The target is a bacterial transcriptional regulator of the BolA protein family, possibly a single domain of it. The site of interest comprises a loop, Lys43 to Ser46, and the helical stretch that follows, Arg47 to Asp56.

Target sequence: MAMTIEEIEQFIITAVPDAKIEVTDMGGDGEHYSAVVTAASFKGLSRLAQHRLVYDAFGGRMGEELHALKLTTRIAE

Starting antibody Fv: VH: QVQLQESGPGLVKPSETLSLTCAVSGHSISSGEYYGWIRQPPGRGLEWIGSIDVEGYAYTNPSLKSRATISVDTSKNQFSLKLNSVTAADTAVYYCARTADLYGGWGYWGQGTLVTVSS VL: DIQLTQSPSFLSASVGDRVTIICRASQGIYKFLAWYQQKPGKAPKLLIYAADKLQSGVPSRFSGSGSGTEFTLTISSLQPEDFATYYCQQGLRIPLTFGQGTKVEIK

A model of the two together, with the target as the first chain:
Amino acid sequence: MAMTIEEIEQFIITAVPDAKIEVTDMGGDGEHYSAVVTAASFKGLSRLAQHRLVYDAFGGRMGEELHALKLTTRIAE
Amino acid sequence: QVQLQESGPGLVKPSETLSLTCAVSGHSISSGEYYGWIRQPPGRGLEWIGSIDVEGYAYTNPSLKSRATISVDTSKNQFSLKLNSVTAADTAVYYCARTADLYGGWGYWGQGTLVTVSS
Amino acid sequence: DIQLTQSPSFLSASVGDRVTIICRASQGIYKFLAWYQQKPGKAPKLLIYAADKLQSGVPSRFSGSGSGTEFTLTISSLQPEDFATYYCQQGLRIPLTFGQGTKVEIK
Repeated sequence: MAMTIEEIEQFIITAVPDAKIEVTDMGGDGEHYSAVVTAASFKGLSRLAQHRLVYDAFGGRMGEELHALKLTTRIAE
Repeated sequence: QVQLQESGPGLVKPSETLSLTCAVSGHSISSGEYYGWIRQPPGRGLEWIGSIDVEGYAYTNPSLKSRATISVDTSKNQFSLKLNSVTAADTAVYYCARTADLYGGWGYWGQGTLVTVSS
Repeated sequence: DIQLTQSPSFLSASVGDRVTIICRASQGIYKFLAWYQQKPGKAPKLLIYAADKLQSGVPSRFSGSGSGTEFTLTISSLQPEDFATYYCQQGLRIPLTFGQGTKVEIK
């Protein structure tokens, strides 16, 4: 449950290998994070599909805990 | 409880701009939500015009990209469509909608407003 | 663009019938598929999202299945209020697209 920033980055890069990732601990509590994920592979995908691909990186670990990771996705040039 | 309501002129002259606003009630527009415009010519199928999130990132249908602009105003709890240079082909019922899930299903719809493009 | 083709385009059925509608995508869309019901003069109503998940408030006689390129909407026992036009929609790639619709009429 208490993932580190490095663990979060590792899960995302495994699922989206071309991603540039910025993770912030929103409350300093080690449990609520914000991530900005930028990838060229998002090109042509709907915003919601981009989000789904990132959240799927965590499997069931965060499926019921979407509140623990606030996500912004961007298309890289 | 979430309700969406389209508003705007029902008649627009060719070459002018179609402008519509969707008022959201029962819920404040917030992060993680996606809103969109879908239209349906009379007796025809559904066409996605575009979508926008609360941060203002918009996607529009490439066939309409140069003519369609979608914007959001969180202080008024509204989002809007402008479609430039309209022709008779743009005559349709225009719906605003909000997604229900991360798979892109439109779970909440306005009642629709007919916009006729005619001289 | 991802084209969605529905089969059949028109269907005549009786109350109590089991109705099956197929949506085929021109390329794989995983489970980014929704089903809608639309009655004349009304907005579409979401029935199924994520290919097989029932939207809140939708009767359990509606179900969805499929993934990838072929998807099915099933009405296990058709009711009088189910005579409508049904659309599928993909949410994976821009532009988002709808099937051409399937009109279910009373026999």

Residues are numbered sequentially along each chain, not by an antibody scheme. All structures and binding outcomes here are computed predictions, not measurements. Each variant is compared with the reference, the best design so far.

## Variant 1

Heavy-chain Y57W and Y59R in CDR-H2 accompany light-chain R93Y in CDR-L3. The starting design has no reliable pose, so the original contacts are unknown. Predicted affinity decreases. The variant cannot be placed reliably either, leaving the cause open, and the start remains the reference.

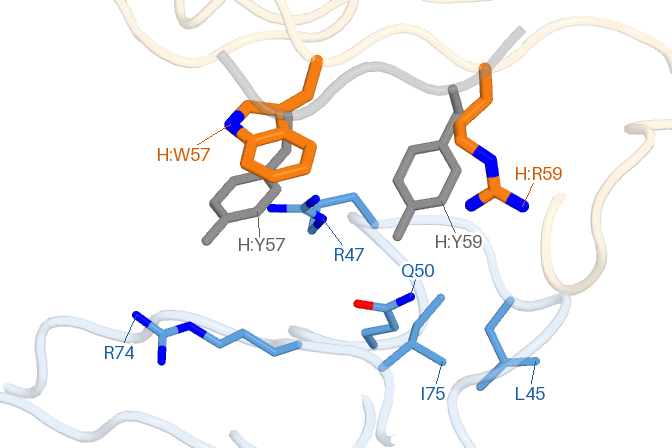
Heavy-chain Y59R and Y57W with target Leu45, Arg47 and Arg74, showing old side chains in gray, new ones in orange and target residues in blue. Each close-up shows one of several predicted models, with close polar atoms joined by dashes; the discussion ignores those that don't recur across predictions.

## Variant 2

Heavy-chain S31P and Y34F in CDR-H1 join light-chain R93I, again without known contacts. Next to the reference, this variant is predicted to bind worse. Its pose stays uncertain, and the mutations are dropped.

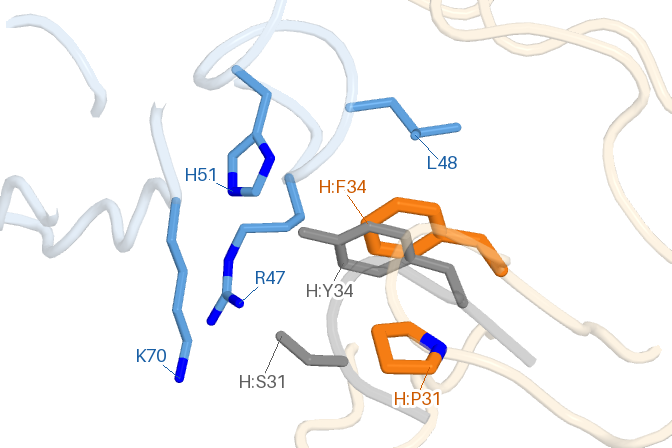
Heavy-chain Y34F and S31P with target Arg47, Leu48 and His51.

## Variant 3

Light-chain Y30L replaces a CDR-L1 tyrosine, whose contacts are unknown, with a smaller aliphatic residue. The binder appears to bind more tightly in the model and becomes the reference. A credible pose emerges, but Leu30 makes no consistent target contact, so the benefit may be indirect.

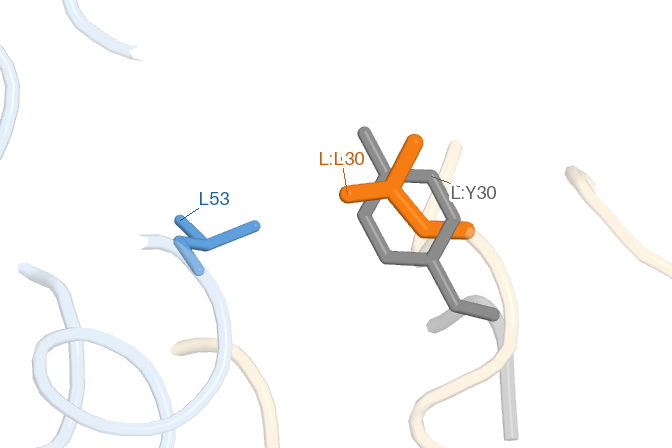
Light-chain Y30L with target Leu53.

## Variant 4

F32W, L92I and I94L all alter the light chain. Phe32 rests against target Ala49 and Arg52. Leu92 packs against target Leu45 and hydrogen-bonds to Ser46, backbone to backbone; Ile94 bonds likewise to Gly44 and touches Ser46.

After these mutations, predicted affinity is much lower, and they are discarded. The pose becomes unreliable. This patch may demand precise shapes, though no single mutation can be blamed.

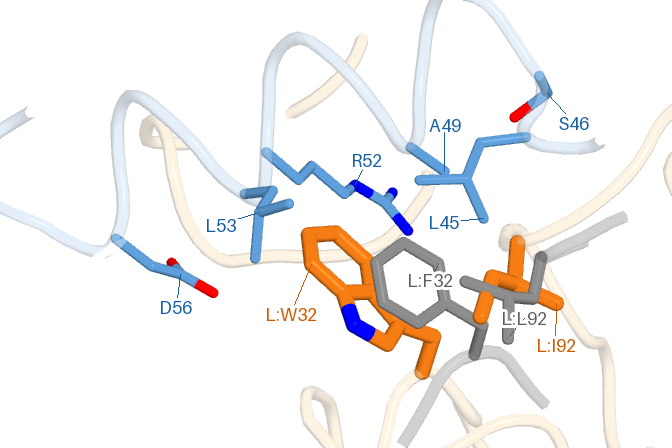
Light-chain F32W and L92I with target Leu45, Ser46, Ala49 and Arg52.

## Variant 5

Light-chain R93G removes an arginine that hydrogen-bonds to the target's Lys43 backbone and lies against Leu45. The variant shows poorer predicted binding, so Arg93 stays. No dependable pose remains, plausibly because glycine gives up the side-chain contacts and loosens CDR-L3.

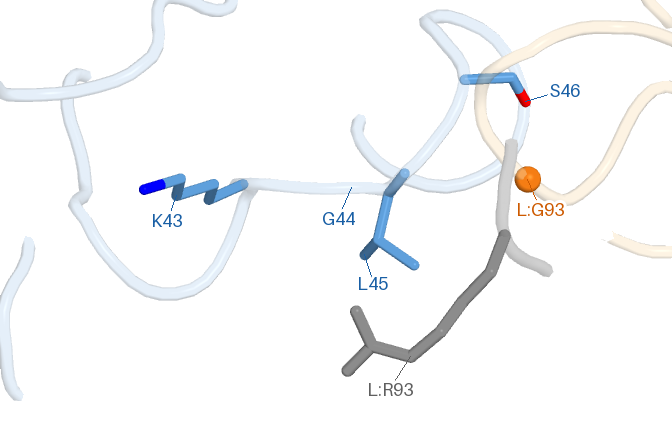
Light-chain R93G with target Lys43, Gly44, Leu45 and Ser46.

## Variant 6

Heavy-chain Y59F takes the hydroxyl off a tyrosine packed against target Arg47. I'd call it about neutral for predicted binding, and the reference stands. Phe59 only grazes Arg47, suggesting that the tyrosine's packing contributes little.

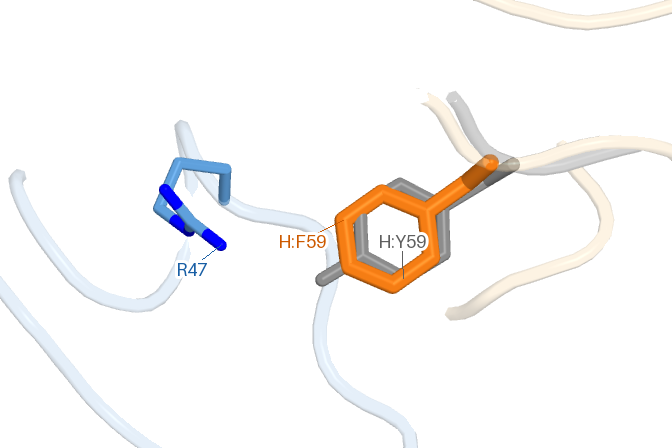
Heavy-chain Y59F with target Arg47.

## Variant 7

Light-chain F32V shrinks the side chain lying against target Ala49 and Arg52. Predicted affinity falls sharply, and Phe32 is retained. The model no longer settles on a pose. Valine probably lacks the reach and flat face needed to cover this part of the helix.

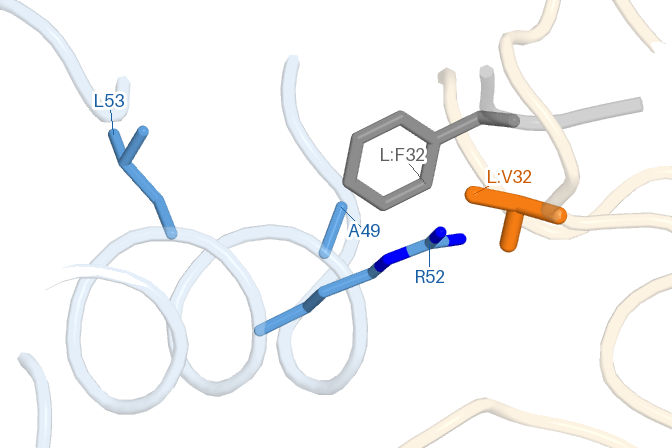
Light-chain F32V with target Ala49, Arg52 and Leu53.

## Variant 8

Heavy-chain Y57F alters a tyrosine that just brushes target Arg47. Next to the reference, the variant is expected to bind about equally well and is not adopted. Phe57 sits more fully against Arg47, but neither that contact nor the hydroxyl seems decisive.

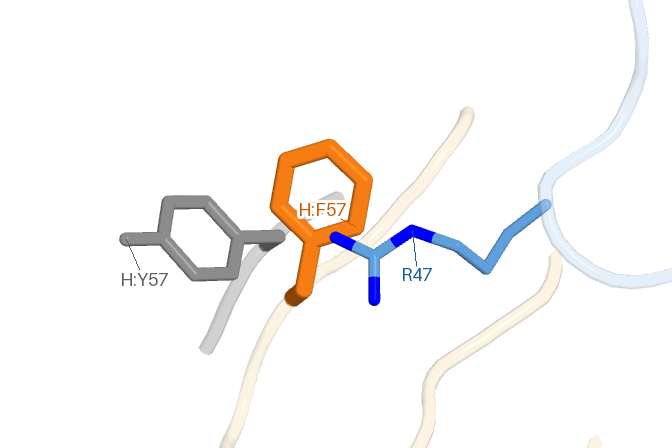
Heavy-chain Y57F with target Arg47.

## Variant 9

Heavy-chain G32E, at a position without stable contacts, accompanies light-chain F32Y and I94V. Light-chain Phe32 covers target Ala49 and Arg52, while Ile94 meets Gly44 and Ser46. The modelled binder holds the target far less tightly, and none is kept. The pose is no longer trustworthy. An added hydroxyl, a shorter side chain or a new charge could each be responsible.

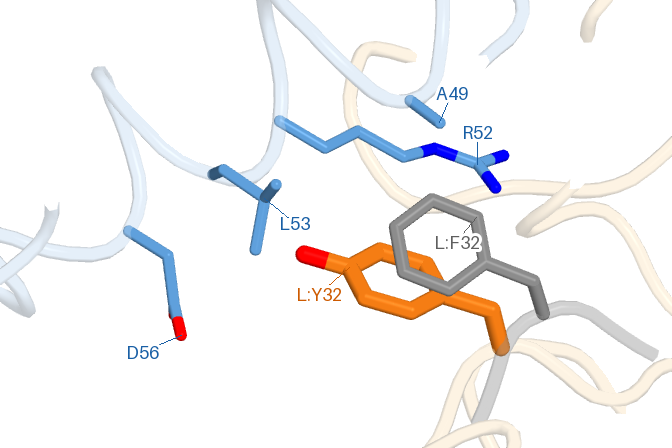
Light-chain F32Y with target Ala49, Arg52, Leu53 and Asp56.

## Variant 10

Light-chain L92V shortens the leucine that contacts target Leu45 and bonds to the Ser46 backbone. Afterward, predicted affinity is much lower, so Leu92 stays. With no reliable pose, the reason is an inference: valine branches close to the backbone and may not reach Leu45.

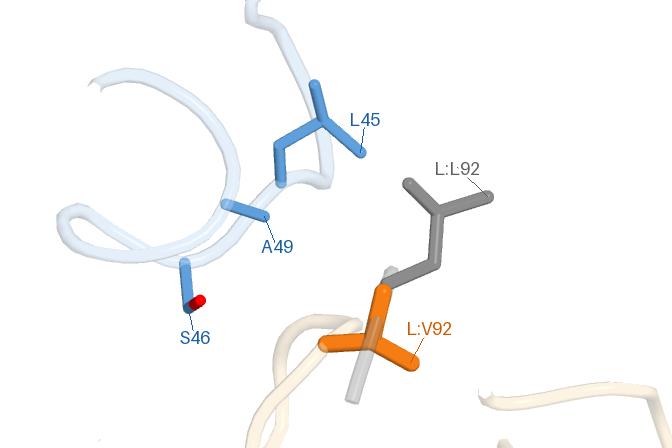
Light-chain L92V with target Leu45, Ser46 and Ala49.

## Variant 11

Heavy-chain D53E lengthens a CDR-H2 acid that forms a salt bridge with target Arg47. The variant shows essentially unchanged predicted binding, and Asp53 is retained. Glu53 keeps the bridge, so charge seems to matter more than length here.

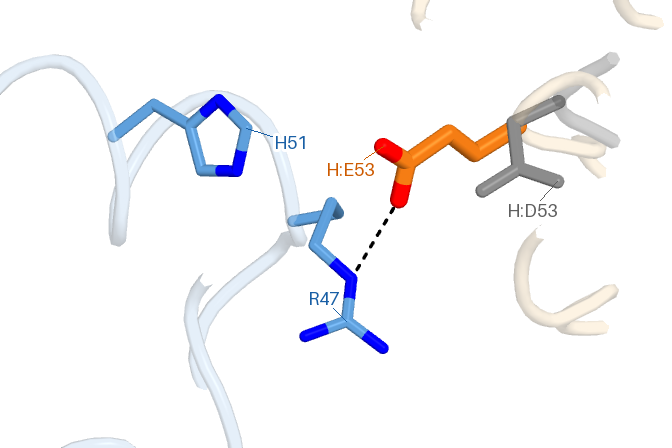
Heavy-chain D53E with target Arg47 and His51.

## Variant 12

Heavy-chain Y57A and L102I join light-chain A50P. Tyr57 skims target Arg47, Leu102 in CDR-H3 packs against target Tyr55, and Ala50 in CDR-L2 has no lasting contact. I'd call the combination a predicted loser, and it is dropped. The pose turns uncertain; lost packing and a proline-constrained loop are both possible causes.

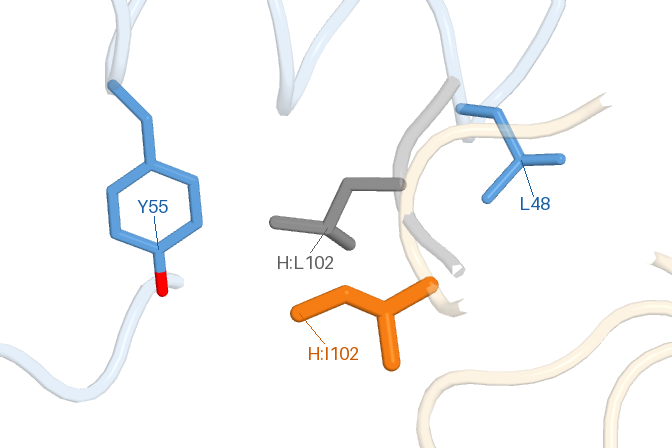
Heavy-chain L102I with target Leu48 and Tyr55.

## Variant 13

Light-chain L92N puts a polar amide in place of the leucine beside target Leu45 and Ser46. Predicted affinity drops steeply, and the reference stands. No convincing pose results. Asparagine resembles leucine in shape, so the loss suggests that Leu45 needs a hydrophobic partner.

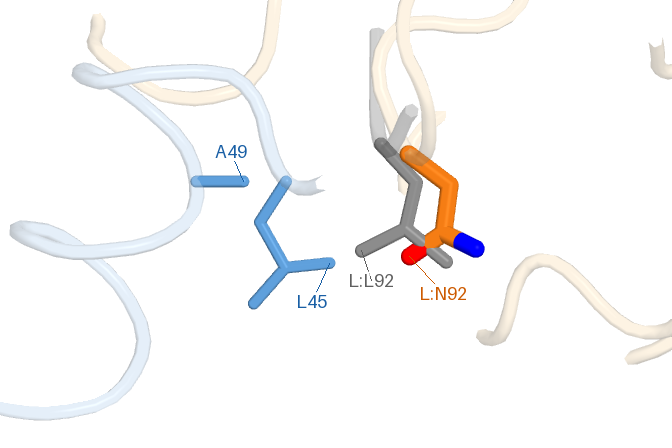
Light-chain L92N, laid onto the earlier design's pose, with target Leu45 and Ala49.

## Variant 14

This variant combines heavy-chain Y34D, E55D and Y59E. Tyr34 packs against target Arg47 and Leu48, Tyr59 against Arg47, and Glu55 has no persistent contact. Next to the reference, it is predicted to bind far better, and all three mutations are carried forward.

Asp34 and Glu59 both pack against Arg47 and form salt bridges with it, and Glu59 also hydrogen-bonds to its backbone. Asp55 and the existing Asp53 pair with target Arg74, while heavy-chain Gly32 gains a backbone bond to target Leu71. Heavy-chain Tyr103 loses target Arg52, and light-chain Ile94 loses its bond to Gly44. Matching the target's arginines with acids probably outweighs those losses, although no mutation is tested alone.

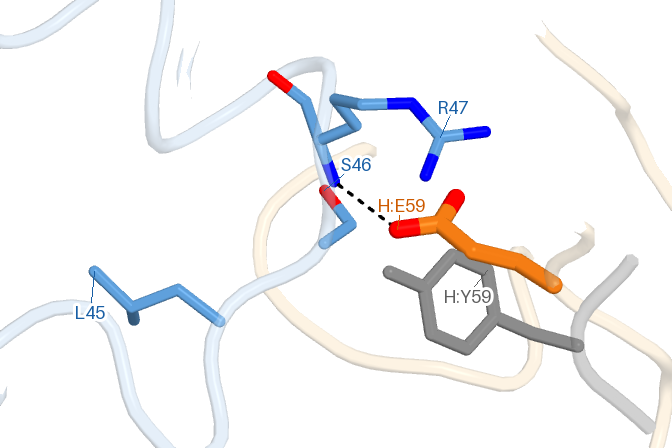
Heavy-chain Y59E with target Leu45, Ser46 and Arg47.

## Variant 15

Heavy-chain E33D shortens a CDR-H1 acid with no regular target contact. The binder appears to bind about as tightly in the model, so Glu33 stays. Asp33 finds no steady partner either. Heavy-chain Glu59 loses its salt bridge to target Arg47, hinting that this particular bridge is dispensable.

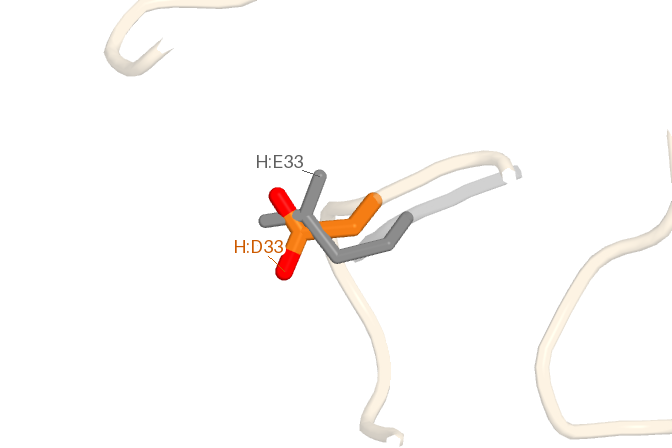
Heavy-chain E33D, with no target residue close enough to draw.

## Variant 16

Light-chain L92T places a small, polar, branched residue where leucine meets target Leu45 and Ser46. After it, predicted affinity is lower, and it is not kept.

Thr92 preserves the Ser46 backbone bond but loses Leu45. The pose also shifts, gaining heavy-chain packing against target Leu48 and Arg52 while losing the Leu71 bond and Asp53's bridge to Arg74. As with valine and asparagine, poor hydrophobic coverage of Leu45 is a likely cause.

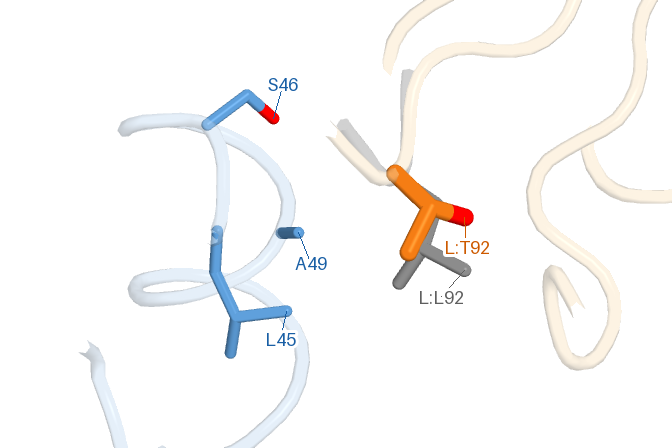
Light-chain L92T with target Leu45, Ser46 and Ala49.

## Variant 17

Heavy-chain G105S adds a small side chain at a CDR-H3 position without steady target contact. The variant shows better predicted binding and becomes the reference.

Ser105 makes no lasting contact itself, but the pose shifts. Heavy-chain Asp34 moves its packing from target Arg47 to Leu48, Thr99 also meets Leu48, and Tyr57 settles against Arg47. The Leu71 bond and Asp53's bridge to Arg74 disappear. Serine may restrain the loop; a similar shift accompanies L92T, so these contacts alone do not explain the gain.

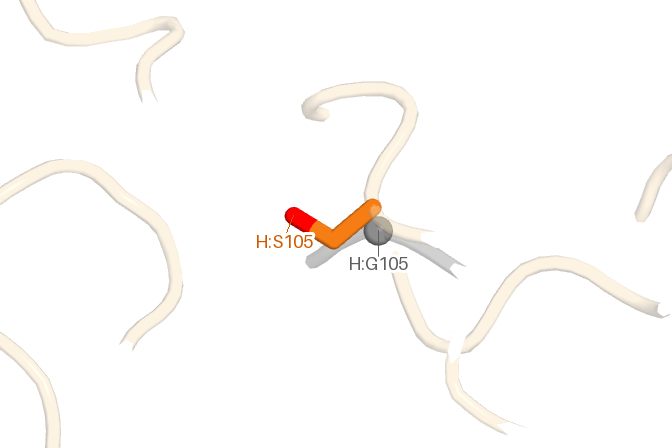
Heavy-chain G105S, with the old binder laid onto the new pose and no target residue close enough to draw.

## Variant 18

Heavy-chain D101E and L102I join light-chain L92M. Asp101 grazes target Leu48, Leu102 nestles against Leu48, His51, Arg52 and Tyr55, and Leu92 holds Leu45 and Ser46. I'd call this set a heavy loser for predicted binding, and the reference stands.

The pose shifts, leaving Glu101 without steady contact and Ile102 touching only Tyr55. Met92 keeps leucine's contacts and adds a hydrogen bond to Ser46, but light-chain Arg93 loses its bond to target Lys43. The Leu71 and Arg74 contacts return. Reduced CDR-H3 packing is a plausible cause, though it is not isolated.

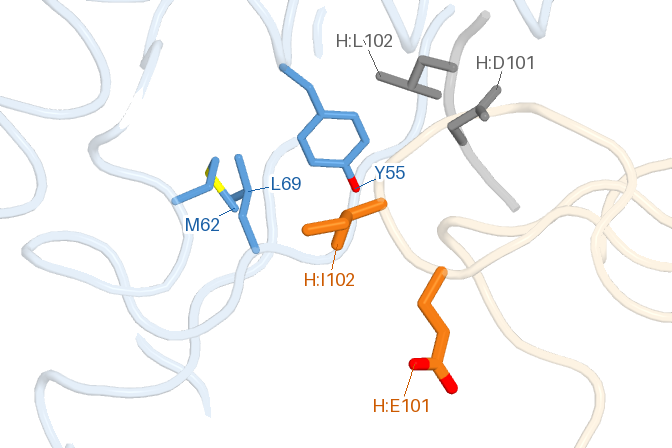
Heavy-chain L102I and D101E, with the old binder laid onto the new pose, and target Tyr55, Met62 and Leu69.

## The resulting design

Variant 17 is the overall best, carrying light-chain Y30L and heavy-chain Y34D, E55D, Y59E and G105S. It is predicted to bind far better than the start, with a confidently modelled interface.

Final sequences: VH: QVQLQESGPGLVKPSETLSLTCAVSGHSISSGEDYGWIRQPPGRGLEWIGSIDVDGYAETNPSLKSRATISVDTSKNQFSLKLNSVTAADTAVYYCARTADLYGSWGYWGQGTLVTVSS VL: DIQLTQSPSFLSASVGDRVTIICRASQGILKFLAWYQQKPGKAPKLLIYAADKLQSGVPSRFSGSGSGTEFTLTISSLQPEDFATYYCQQGLRIPLTFGQGTKVEIK

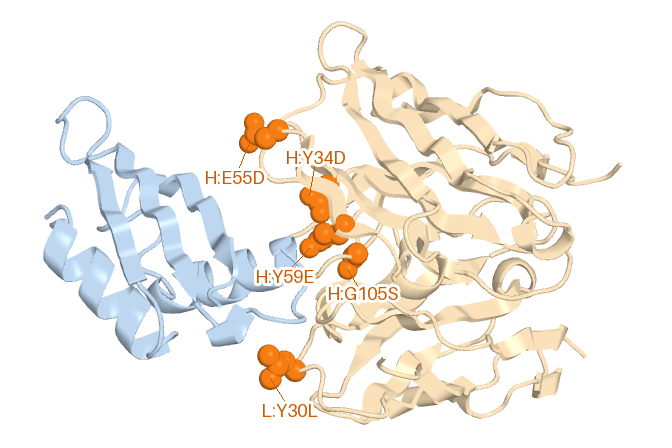
The whole final complex, with the target pale blue, the binder pale orange and side chains that differ from the start as orange spheres.

## What this target wants

The predictions favor acids around target Arg47. Heavy-chain Asp34 and Asp53 form salt bridges with it, Glu59 hydrogen-bonds to its backbone, and Tyr57 packs alongside. On an earlier reference, glutamate serves about equally at 53, as does phenylalanine at 57.

Along the target helix, they favor hydrophobic coverage. Heavy-chain Leu102 spans Leu48, His51, Arg52 and Tyr55, supported by Thr99 at Leu48 and Tyr103 at Arg52. Light-chain Phe32 covers Ala49, Arg52 and Leu53.

At the target loop, they favor an intact CDR-L3. Light-chain Gly91, Leu92 and Ile94 supply backbone hydrogen bonds to Ser46 and Gly44, Leu92 covers Leu45, and Arg93 reaches the Lys43 backbone. Light-chain Leu30 and heavy-chain Ser105 are worth keeping despite making no steady contact.

The predictions argue against short or polar residues at light-chain 92, valine at light-chain 32 and glycine at light-chain 93. Larger aromatics at light-chain 32, replacements of light-chain Ile94 and isoleucine at heavy-chain 102 also warrant caution, though they appear only in combinations predicted to bind worse.